# Changing a minibinder against a DUF2846 domain

The starting design was a 78-residue minibinder with four helices. Its target was a DUF2846 domain-containing protein from a Chloroflexota bacterium, and the prediction could not place the binder on it with any confidence.

Target sequence: MAEATLRLSRVGSLLNIGGLSEKAWNITIDGRLVGSIAKKETVEVAVTPGQHALRLGRGRHISPLCTFDAADAELVSYACHAPRFWPFWVAAMIKPDLWITLERS

Starting binder: DLEELARRGFRSFDELEAFLRANRPPPMSAEEIEDMFDLGRDSFIEFELGRGKSLSAAEDEFRRYADFLRRFFRRAAA

In silico complex, binder last:
Amino acid sequence: MAEATLRLSRVGSLLNIGGLSEKAWNITIDGRLVGSIAKKETVEVAVTPGQHALRLGRGRHISPLCTFDAADAELVSYACHAPRFWPFWVAAMIKPDLWITLERS
Amino acid sequence: DLEELARRGFRSFDELEAFLRANRPPPMSAEEIEDMFDLGRDSFIEFELGRGKSLSAAEDEFRRYADFLRRFFRRAAA
């Protein structure tokens, strides 16, 4: 039996403007904090085969809860980022799980 | 609908304020407000640069939006 791997890639700005987004997002799997992911970082987390629930966030700024299945030794990949269209993050002030986009890649 | 409104955008601070007042966002502490700006600044600047603004103009506009939101949420907390 081989553990599966969740790979998370946090996509940053194309412009590399600097400094302000230095804060990491917490990685929660099945309700448990398992690590954090900084701007432009790729993080791999070992998970047991089976179904898991993934959420990223920091304080009130969170992603939707995403479920995935992982087979033995499978690599499951997600990309994550803040909203790229700034008027959209105004809506995220109303619904906090819009702050972080989480997409299977 | 929030997704449609986010796609359409806002044309002025008056429109943004009316939207926020009608939808009553949860109160935000000063730290949460600054974290929001930390989260969104790069995408704001990148979006405005894609529309042809200079970096300095985009940064100035971001400051104006941030100042407006600070005032809005501080008034809501008082």
């Amino acid at each position: 039996m081989a553990e599966a791997t969740l790979r998370l890639s946090r996509v940053g700005s194309l412009l590399n403007i600097g400094g302000l987004s230095e804060k990491a997002w917490n990685i929660t799997i099945d309700g448990r904090l398992v690590g954090s992911i900084a701007k432009k970082e790729t993080v791999e987390v070992a998970v047991t085969p089976g179904q898991h629930a993934l959420r990223l966030g920091r304080g009130r700024h969170i992603s939707p809860l995403c479920t995935f299945d992982a087979a033995d030794a499978e690599l499951v990949s997600y990309a994550c980022h803040a909203p790229r269209f700034w008027p959209f993050w105004v809506a995220a002030m109303i619904k906090p799980d819009l702050w972080i986009t989480l997409e299977r890649s | 609908d929030l997704e449609e409104l986010a796609r359409r955008g806002f044309r002025s601070f008056d429109e943004l304020e009316a939207f926020l007042r009608a939808n009553r966002p949860p109160p935000m502490s000063a730290e949460e407000i600054e974290d929001m700006f930390d989260l969104g600044r790069d995408s704001f600047i990148e979006f405005e640069l894609g529309r042809g603004k200079s970096l300095s103009a985009a940064e100035d506009e971001f400051r104006r939006y941030a100042d407006f939101l600070r005032r809005f949420f501080r008034r809501a907390a008082a």

All structures and effects on binding described here came from a prediction model, and none from a laboratory test. Each variant was built on the template, the best design up to that point, and compared with it. Residues belong to the binder unless identified as the target's.

## 1. L20Q, L39A and S43G

This variant made L20 in helix 2 polar and shortened L39 and S43 in helix 3. None had an assignable partner, since the template lacked a reliable pose. The prediction was that these changes may render the binder less potent at binding the target.

The variant could not be placed either, so contacts offered no explanation. Removing two leucines and putting glycine in a helix could have cost both nonpolar surface and stability. The starting design remained the template.

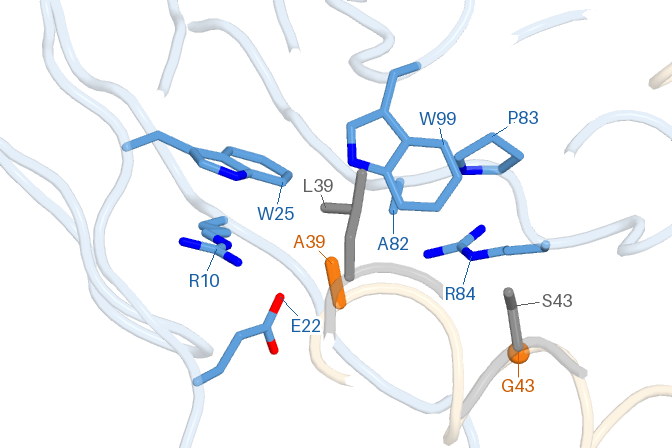
L39A and S43G near target W25, R84 and W99, with old side chains in gray, new ones in orange and target residues in blue. The close-ups each come from a single predicted structure, whose polar contacts are dashed; some don't hold up in repeat predictions, and the text doesn't count them.

## 2. L2P and E48L

Proline replaced L2 at the start of helix 1, and leucine replaced E48 in helix 3. Neither old residue had a known contact. Against the target, the variant was predicted to perform on par with the template.

P2 lay against target A91 and K95, while L48 found no lasting partner. A contact at the binder's tip was apparently not enough to matter, and neither change was kept.

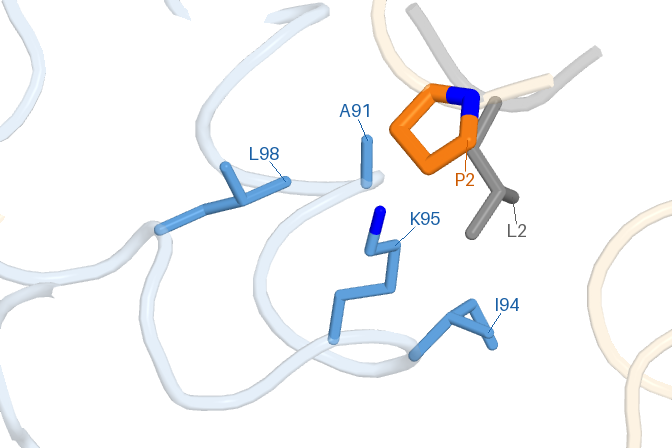
L2P beside target A91, I94, K95 and L98.

## 3. P27D, F44K and E48N

P27, in the loop before helix 3, became aspartate, while F44 and E48 within that helix became lysine and asparagine. Their original partners were undefined. The model suggested that these changes left affinity about where it was.

The binder still had no settled position. Trading an aromatic ring for a charge is drastic, but a template without a defined interface may have had little to lose. The changes were dropped.

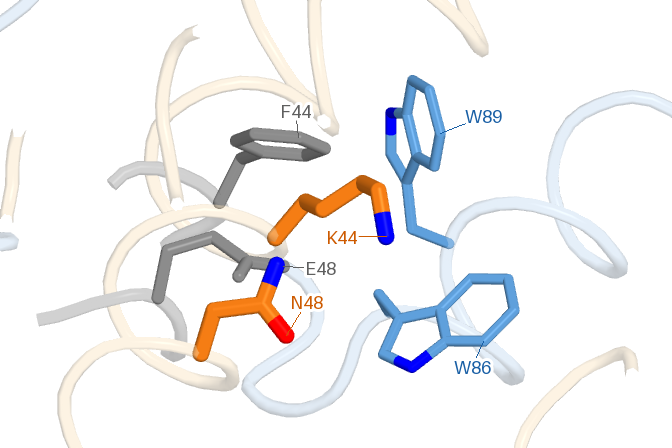
F44K and E48N with target W86 and W89.

## 4. L39A, F47Y and L49M

All three changes fell in helix 3, at residues with no established contacts: L39 was shortened, F47 gained a hydroxyl and L49 became the more flexible methionine. Predicted affinity for the target was roughly maintained.

A39 rested on target W99, Y47 met target F85, W86 and P87, and M49 grazed target L15. Helix 3 thus faced a nonpolar surface, though the contacts did not explain why this brought no gain. The template stayed the same.

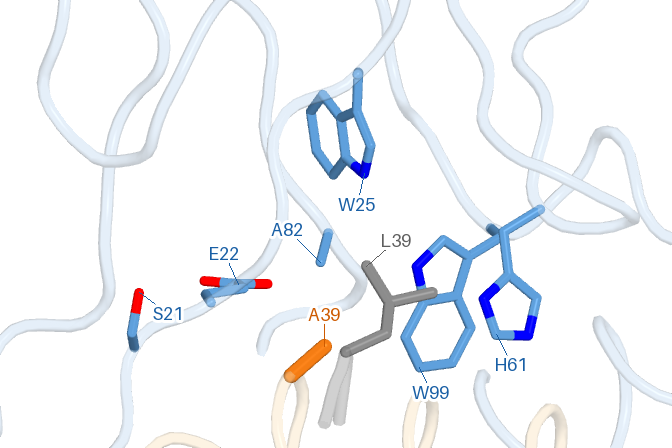
L39A among target E22, W25, H61, A82 and W99.

## 5. L16Q, D42Y and I45F

Glutamine replaced L16 in helix 2, and aromatic rings replaced D42 and I45 in helix 3. What the old side chains touched was unknown. For this variant, computed binding to the target was about steady.

Q16 lay on target W86 and V90. Y42 nestled against target S13, I17 and G18 and hydrogen-bonded to the backbone of target I17 and G19, while F45 only brushed target L15. Any benefit from the tyrosine may have been offset by placing polar glutamine on a greasy surface. Nothing was carried forward.

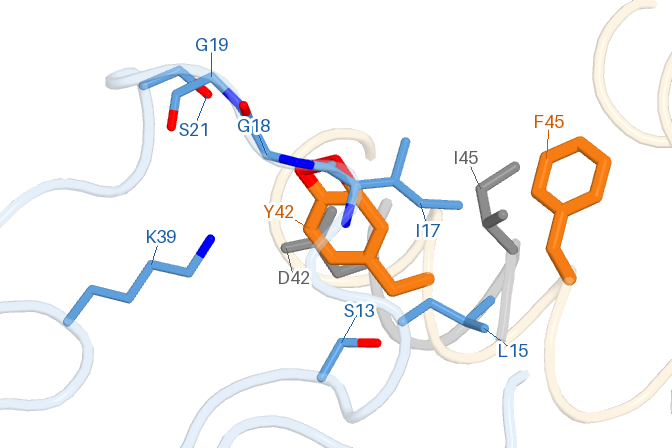
D42Y and I45F beside target S13, L15, I17, G18 and G19.

## 6. D35L, E46F and F47R

In helix 3, the acidic D35 and E46 became hydrophobic and the aromatic F47 became positively charged. None could be assigned a partner in the template. The variant showed reduced predicted binding to the target.

No trustworthy pose emerged to explain this. The changes rearranged the polar and nonpolar pattern of the helix, which may have suited the target less well, and they were discarded.

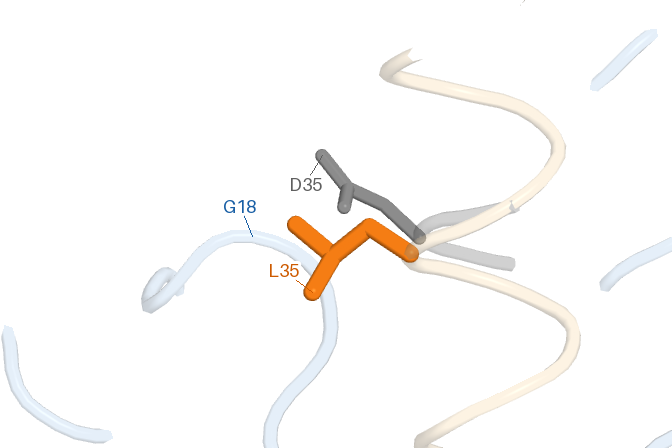
D35L near target G18, with the old binder laid onto the new pose.

## 7. A6V, A22R and S56A

This variant enlarged A6 in helix 1, put a charge at A22 in helix 2 and removed the hydroxyl of S56 in helix 4. These residues had no known partners either. According to the prediction, the changes may leave the binder about equally potent.

V6 met target F85 and F88, but R22 and A56 made no persistent contact. Valine suits aromatic neighbors, yet this small addition was probably too little to anchor the binder. The starting design was retained.

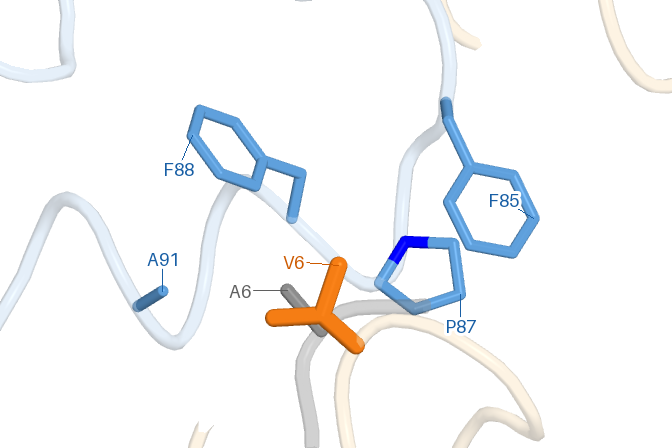
A6V with target F85, P87, F88 and A91.

## 8. G9P, G40M and R71D

Proline replaced G9 in the first loop, methionine replaced G40 in helix 3, and R71D reversed a charge in helix 4. The old residues had no defined contacts. Against the target, this variant was predicted to perform far better than the template.

M40 packed against target W89, M93 and W99, whereas P9 and D71 had no consistent partner. Methionine offers a long, adaptable, nonpolar side chain where glycine offers none, and it also favors a helix. That made it a plausible anchor, although proline could have helped by stiffening the loop, and the three effects were not separated. All three changes entered the new template.

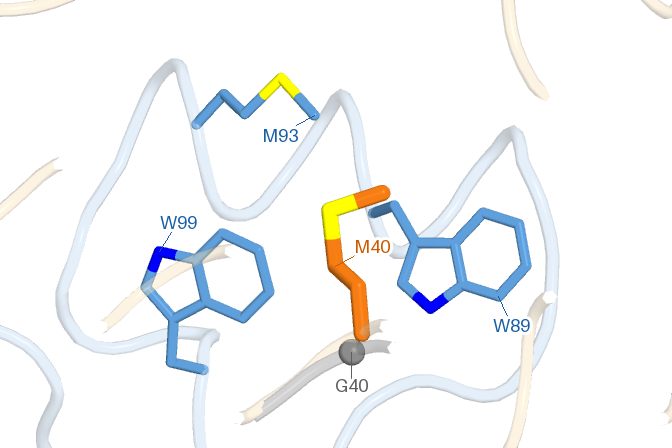
G40M against target W89, M93 and W99.

## 9. P26A, M36F and S43P

Alanine replaced loop residue P26, which had rested on target I94 and P96. In helix 3, phenylalanine replaced M36, a partner of target M93 and W99, and proline replaced S43, a partner of target R84. The model suggested that affinity ended up far lower than before.

A26 gave up the proline's packing and made a backbone hydrogen bond to target R60. F36 kept the old partners and added target W89, and P43 stayed on target R84, but M40 lost target M93. The rigid ring may have crowded M40, and proline may have distorted the helix. The template was kept.

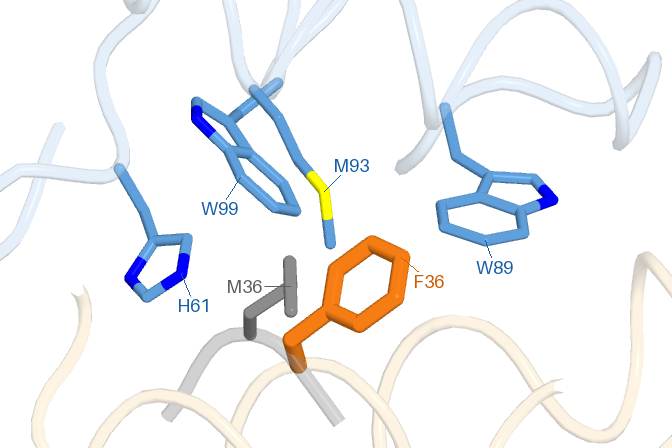
M36F among target H61, W89, M93 and W99.

## 10. M40Y and R41H

These changes affected neighbors in helix 3. M40 had contacted target W89, M93 and W99, while R41 had no regular partner. Predicted affinity for the target worsened sharply.

Y40 held only target W89. H41 reached target I17 and L20, but P26 came away from target I94 and P96. A flat, polar-tipped tyrosine probably could not follow the contours that methionine had fitted, though the histidine may have shared the blame. Neither change was adopted.

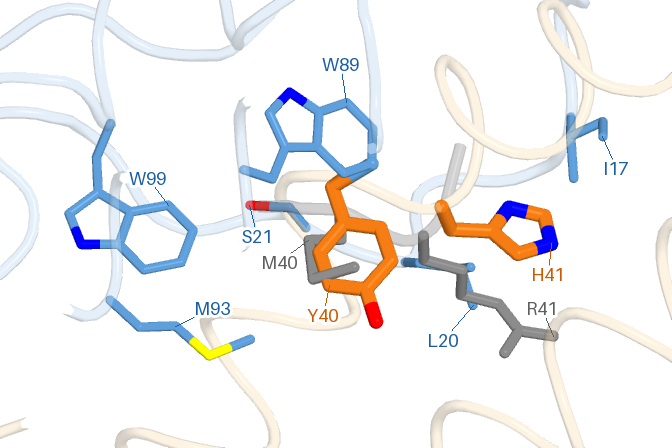
M40Y and R41H with target I17, L20, W89, M93 and W99.

## 11. P26A, E34N and M36F

P26A and M36F returned, now with E34N in helix 3. In the template, P26 touched target I94 and P96, M36 touched target M93 and W99, and E34 had no stable contact. For this combination, modelled binding was much lower.

A26 only skimmed target R60 and M93, and N34 remained unengaged. F36 again added target W89 while M40 lost target M93. Since the drop recurred without S43P, the shared changes were the likelier cause, although their roles could not be separated. The template stood.

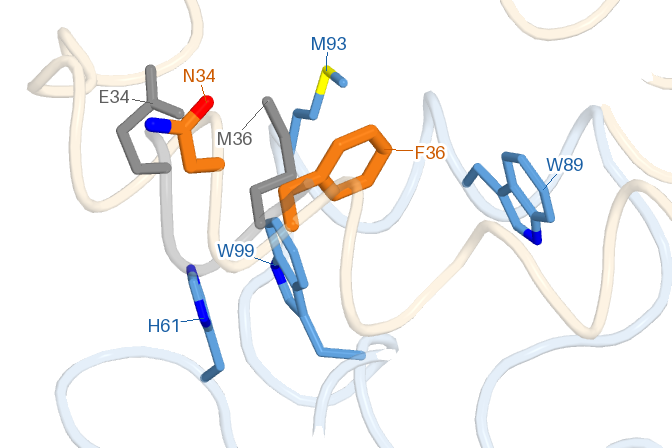
M36F and E34N with target H61, W89, M93 and W99.

## 12. P25L, D35S and R41G

Leucine replaced P25, a loop residue lightly touching target M93 and I94. In helix 3, serine replaced D35, which had formed a salt bridge with target K23, and glycine replaced the unengaged R41. The variant showed greatly reduced predicted binding.

The binder could no longer be placed with confidence. Serine cannot supply the charge for a salt bridge, and losing a proline while gaining a glycine may have loosened both loop and helix. The changes were set aside.

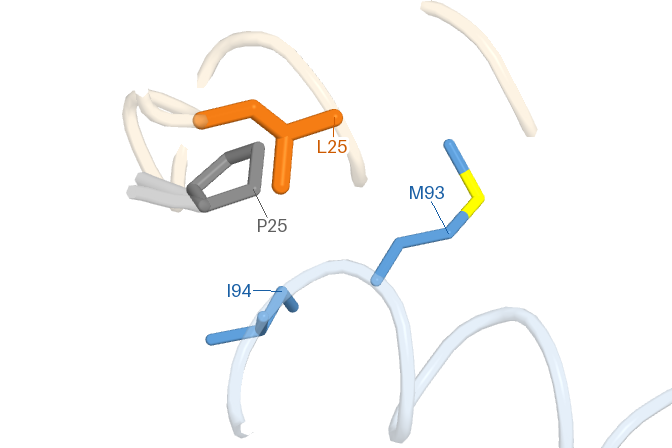
P25L beside target M93 and I94.

## 13. L2V, L39A and L49M

This variant altered three leucines. L2 in helix 1 had touched target A91, while in helix 3, L39 had sat among target W25, H61 and W99 and L49 had met target L15. The changes were predicted to render the binder far less potent.

V2 added target I94 and K95, but M49 lost hold of the target. A39 exchanged the leucine's partners for target E22 and W89, and M40 slipped off target M93. Alanine was probably too short to fill the aromatic pocket. Variant 4 had included L39A and L49M without an overall penalty, perhaps because its template had no settled interface to damage. This variant was not kept.

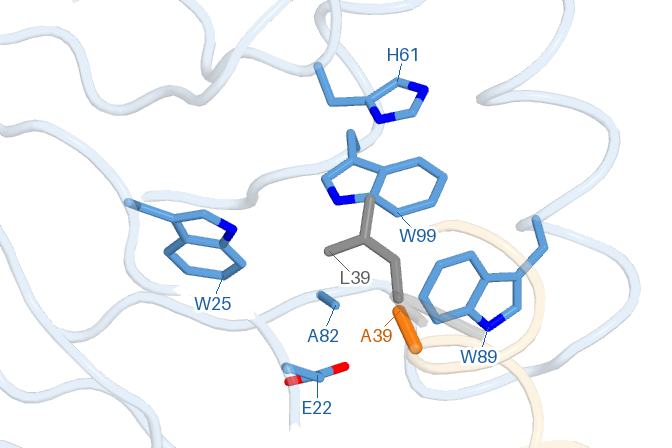
L39A with target E22, W25, H61, W89 and W99.

## 14. P26A and L39G

Here P26, the partner of target I94 and P96, became alanine, and L39 lost the entire side chain that had met target W25, H61 and W99. Against the target, the variant was expected to perform far worse than the template.

A26 barely reached target R60 and M93, and G39 made only glancing contact with target W89. The salt bridge from D35 to target K23 disappeared, as did the packing of M40 on target M93. Emptying the pocket may have shifted helix 3, but P26A had also accompanied other large losses. The template was unchanged.

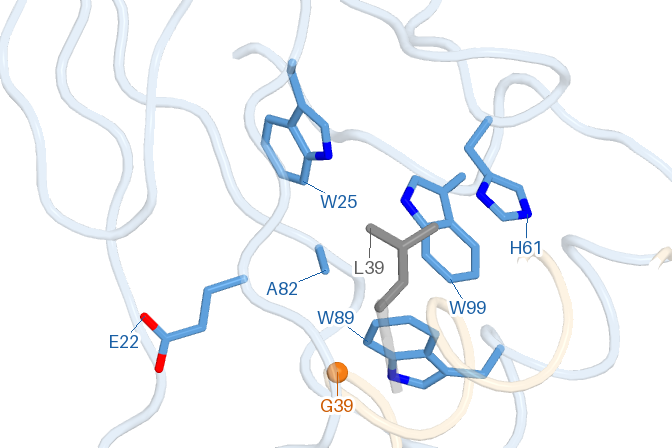
L39G with target W25, H61, W89 and W99.

## 15. L5I and E32D

Isoleucine replaced L5 in helix 1, which had lain on target P87 and V90. Aspartate replaced E32 in helix 3, which had packed and formed a salt bridge with target R60 and made a backbone hydrogen bond to target H61. The model suggested that these changes left affinity higher than before.

I5 now met target F85 and F88. Nearby, A6, R8 and P9 gained target F85, W86 and P87, respectively, while F10 left target V90 and L16 left target W86. The shorter D32 lost the salt bridge but kept its other contacts. Helix 1 seemed to have found a better seat on the aromatic surface, though either change could have been responsible. Both joined the template.

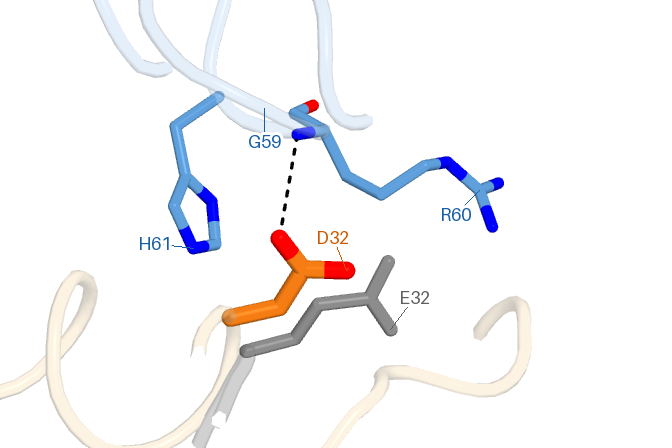
E32D beside target G59, R60 and H61.

## 16. R8H and M40Q

Histidine replaced loop residue R8, which had leaned on target W86. Glutamine replaced M40, by then in contact with target W86, W89, M93 and W99. Computed affinity for the target worsened greatly.

H8 made no lasting contact, and Q40 kept only target W89 and W99. L20 also lost target M93, and D35 lost a salt bridge with target R58. Glutamine is close to methionine in length, so its polar amide was probably a poor match for this nonpolar site, although R8H may have contributed. Neither change was retained.

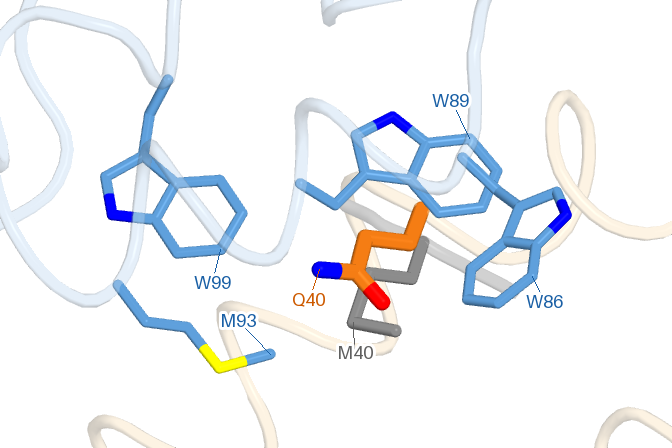
M40Q among target W86, W89, M93 and W99.

## What the predictions favored for this target

The best design was variant 15, carrying L5I, G9P, E32D, G40M and R71D. It had a confidently modelled interface and was predicted to bind far better than the starting design.

Final binder: DLEEIARRPFRSFDELEAFLRANRPPPMSAEDIEDMFDLMRDSFIEFELGRGKSLSAAEDEFRRYADFLRDFFRRAAA

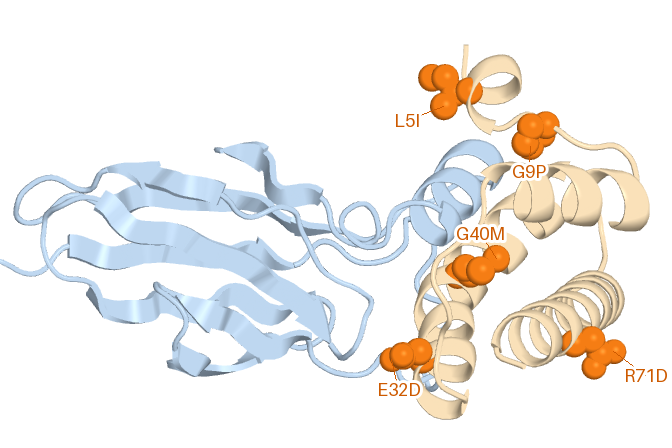
The whole final complex, with the target in pale blue, the binder in pale orange and side chains that differ from the start as orange spheres.

The predictions favored a hydrophobic center on helix 3: flexible methionines at 36 and 40 against target M93 and W99, leucine at 39 among target W25, H61 and W99, and phenylalanines at 44 and 47 against target F85, W86 and W89. Every variant that fell far below its template yet kept a pose had lost the contact between position 40 and target M93.

Around that center, the favored design covered target F85 to F88 with helix 1 and the following loop, notably I5, R8 and P9, and set P26 on target I94 and P96. Acidic side chains served the rim: D32 lay against target R60, D35 paired with target K23 and R58, D42 paired with target K39, and E46 hydrogen-bonded to target S13 and the backbone of target L14 and L15.

Once the binder had a pose, the predictions disfavored variants with tyrosine or glutamine at 40, alanine or glycine at 39, phenylalanine at 36, alanine at 26 or serine at 35. Because these changes always came with others, each remained an inference about its position. Overall, the model favored closely fitting nonpolar side chains in the middle, with charged partners kept at the edge.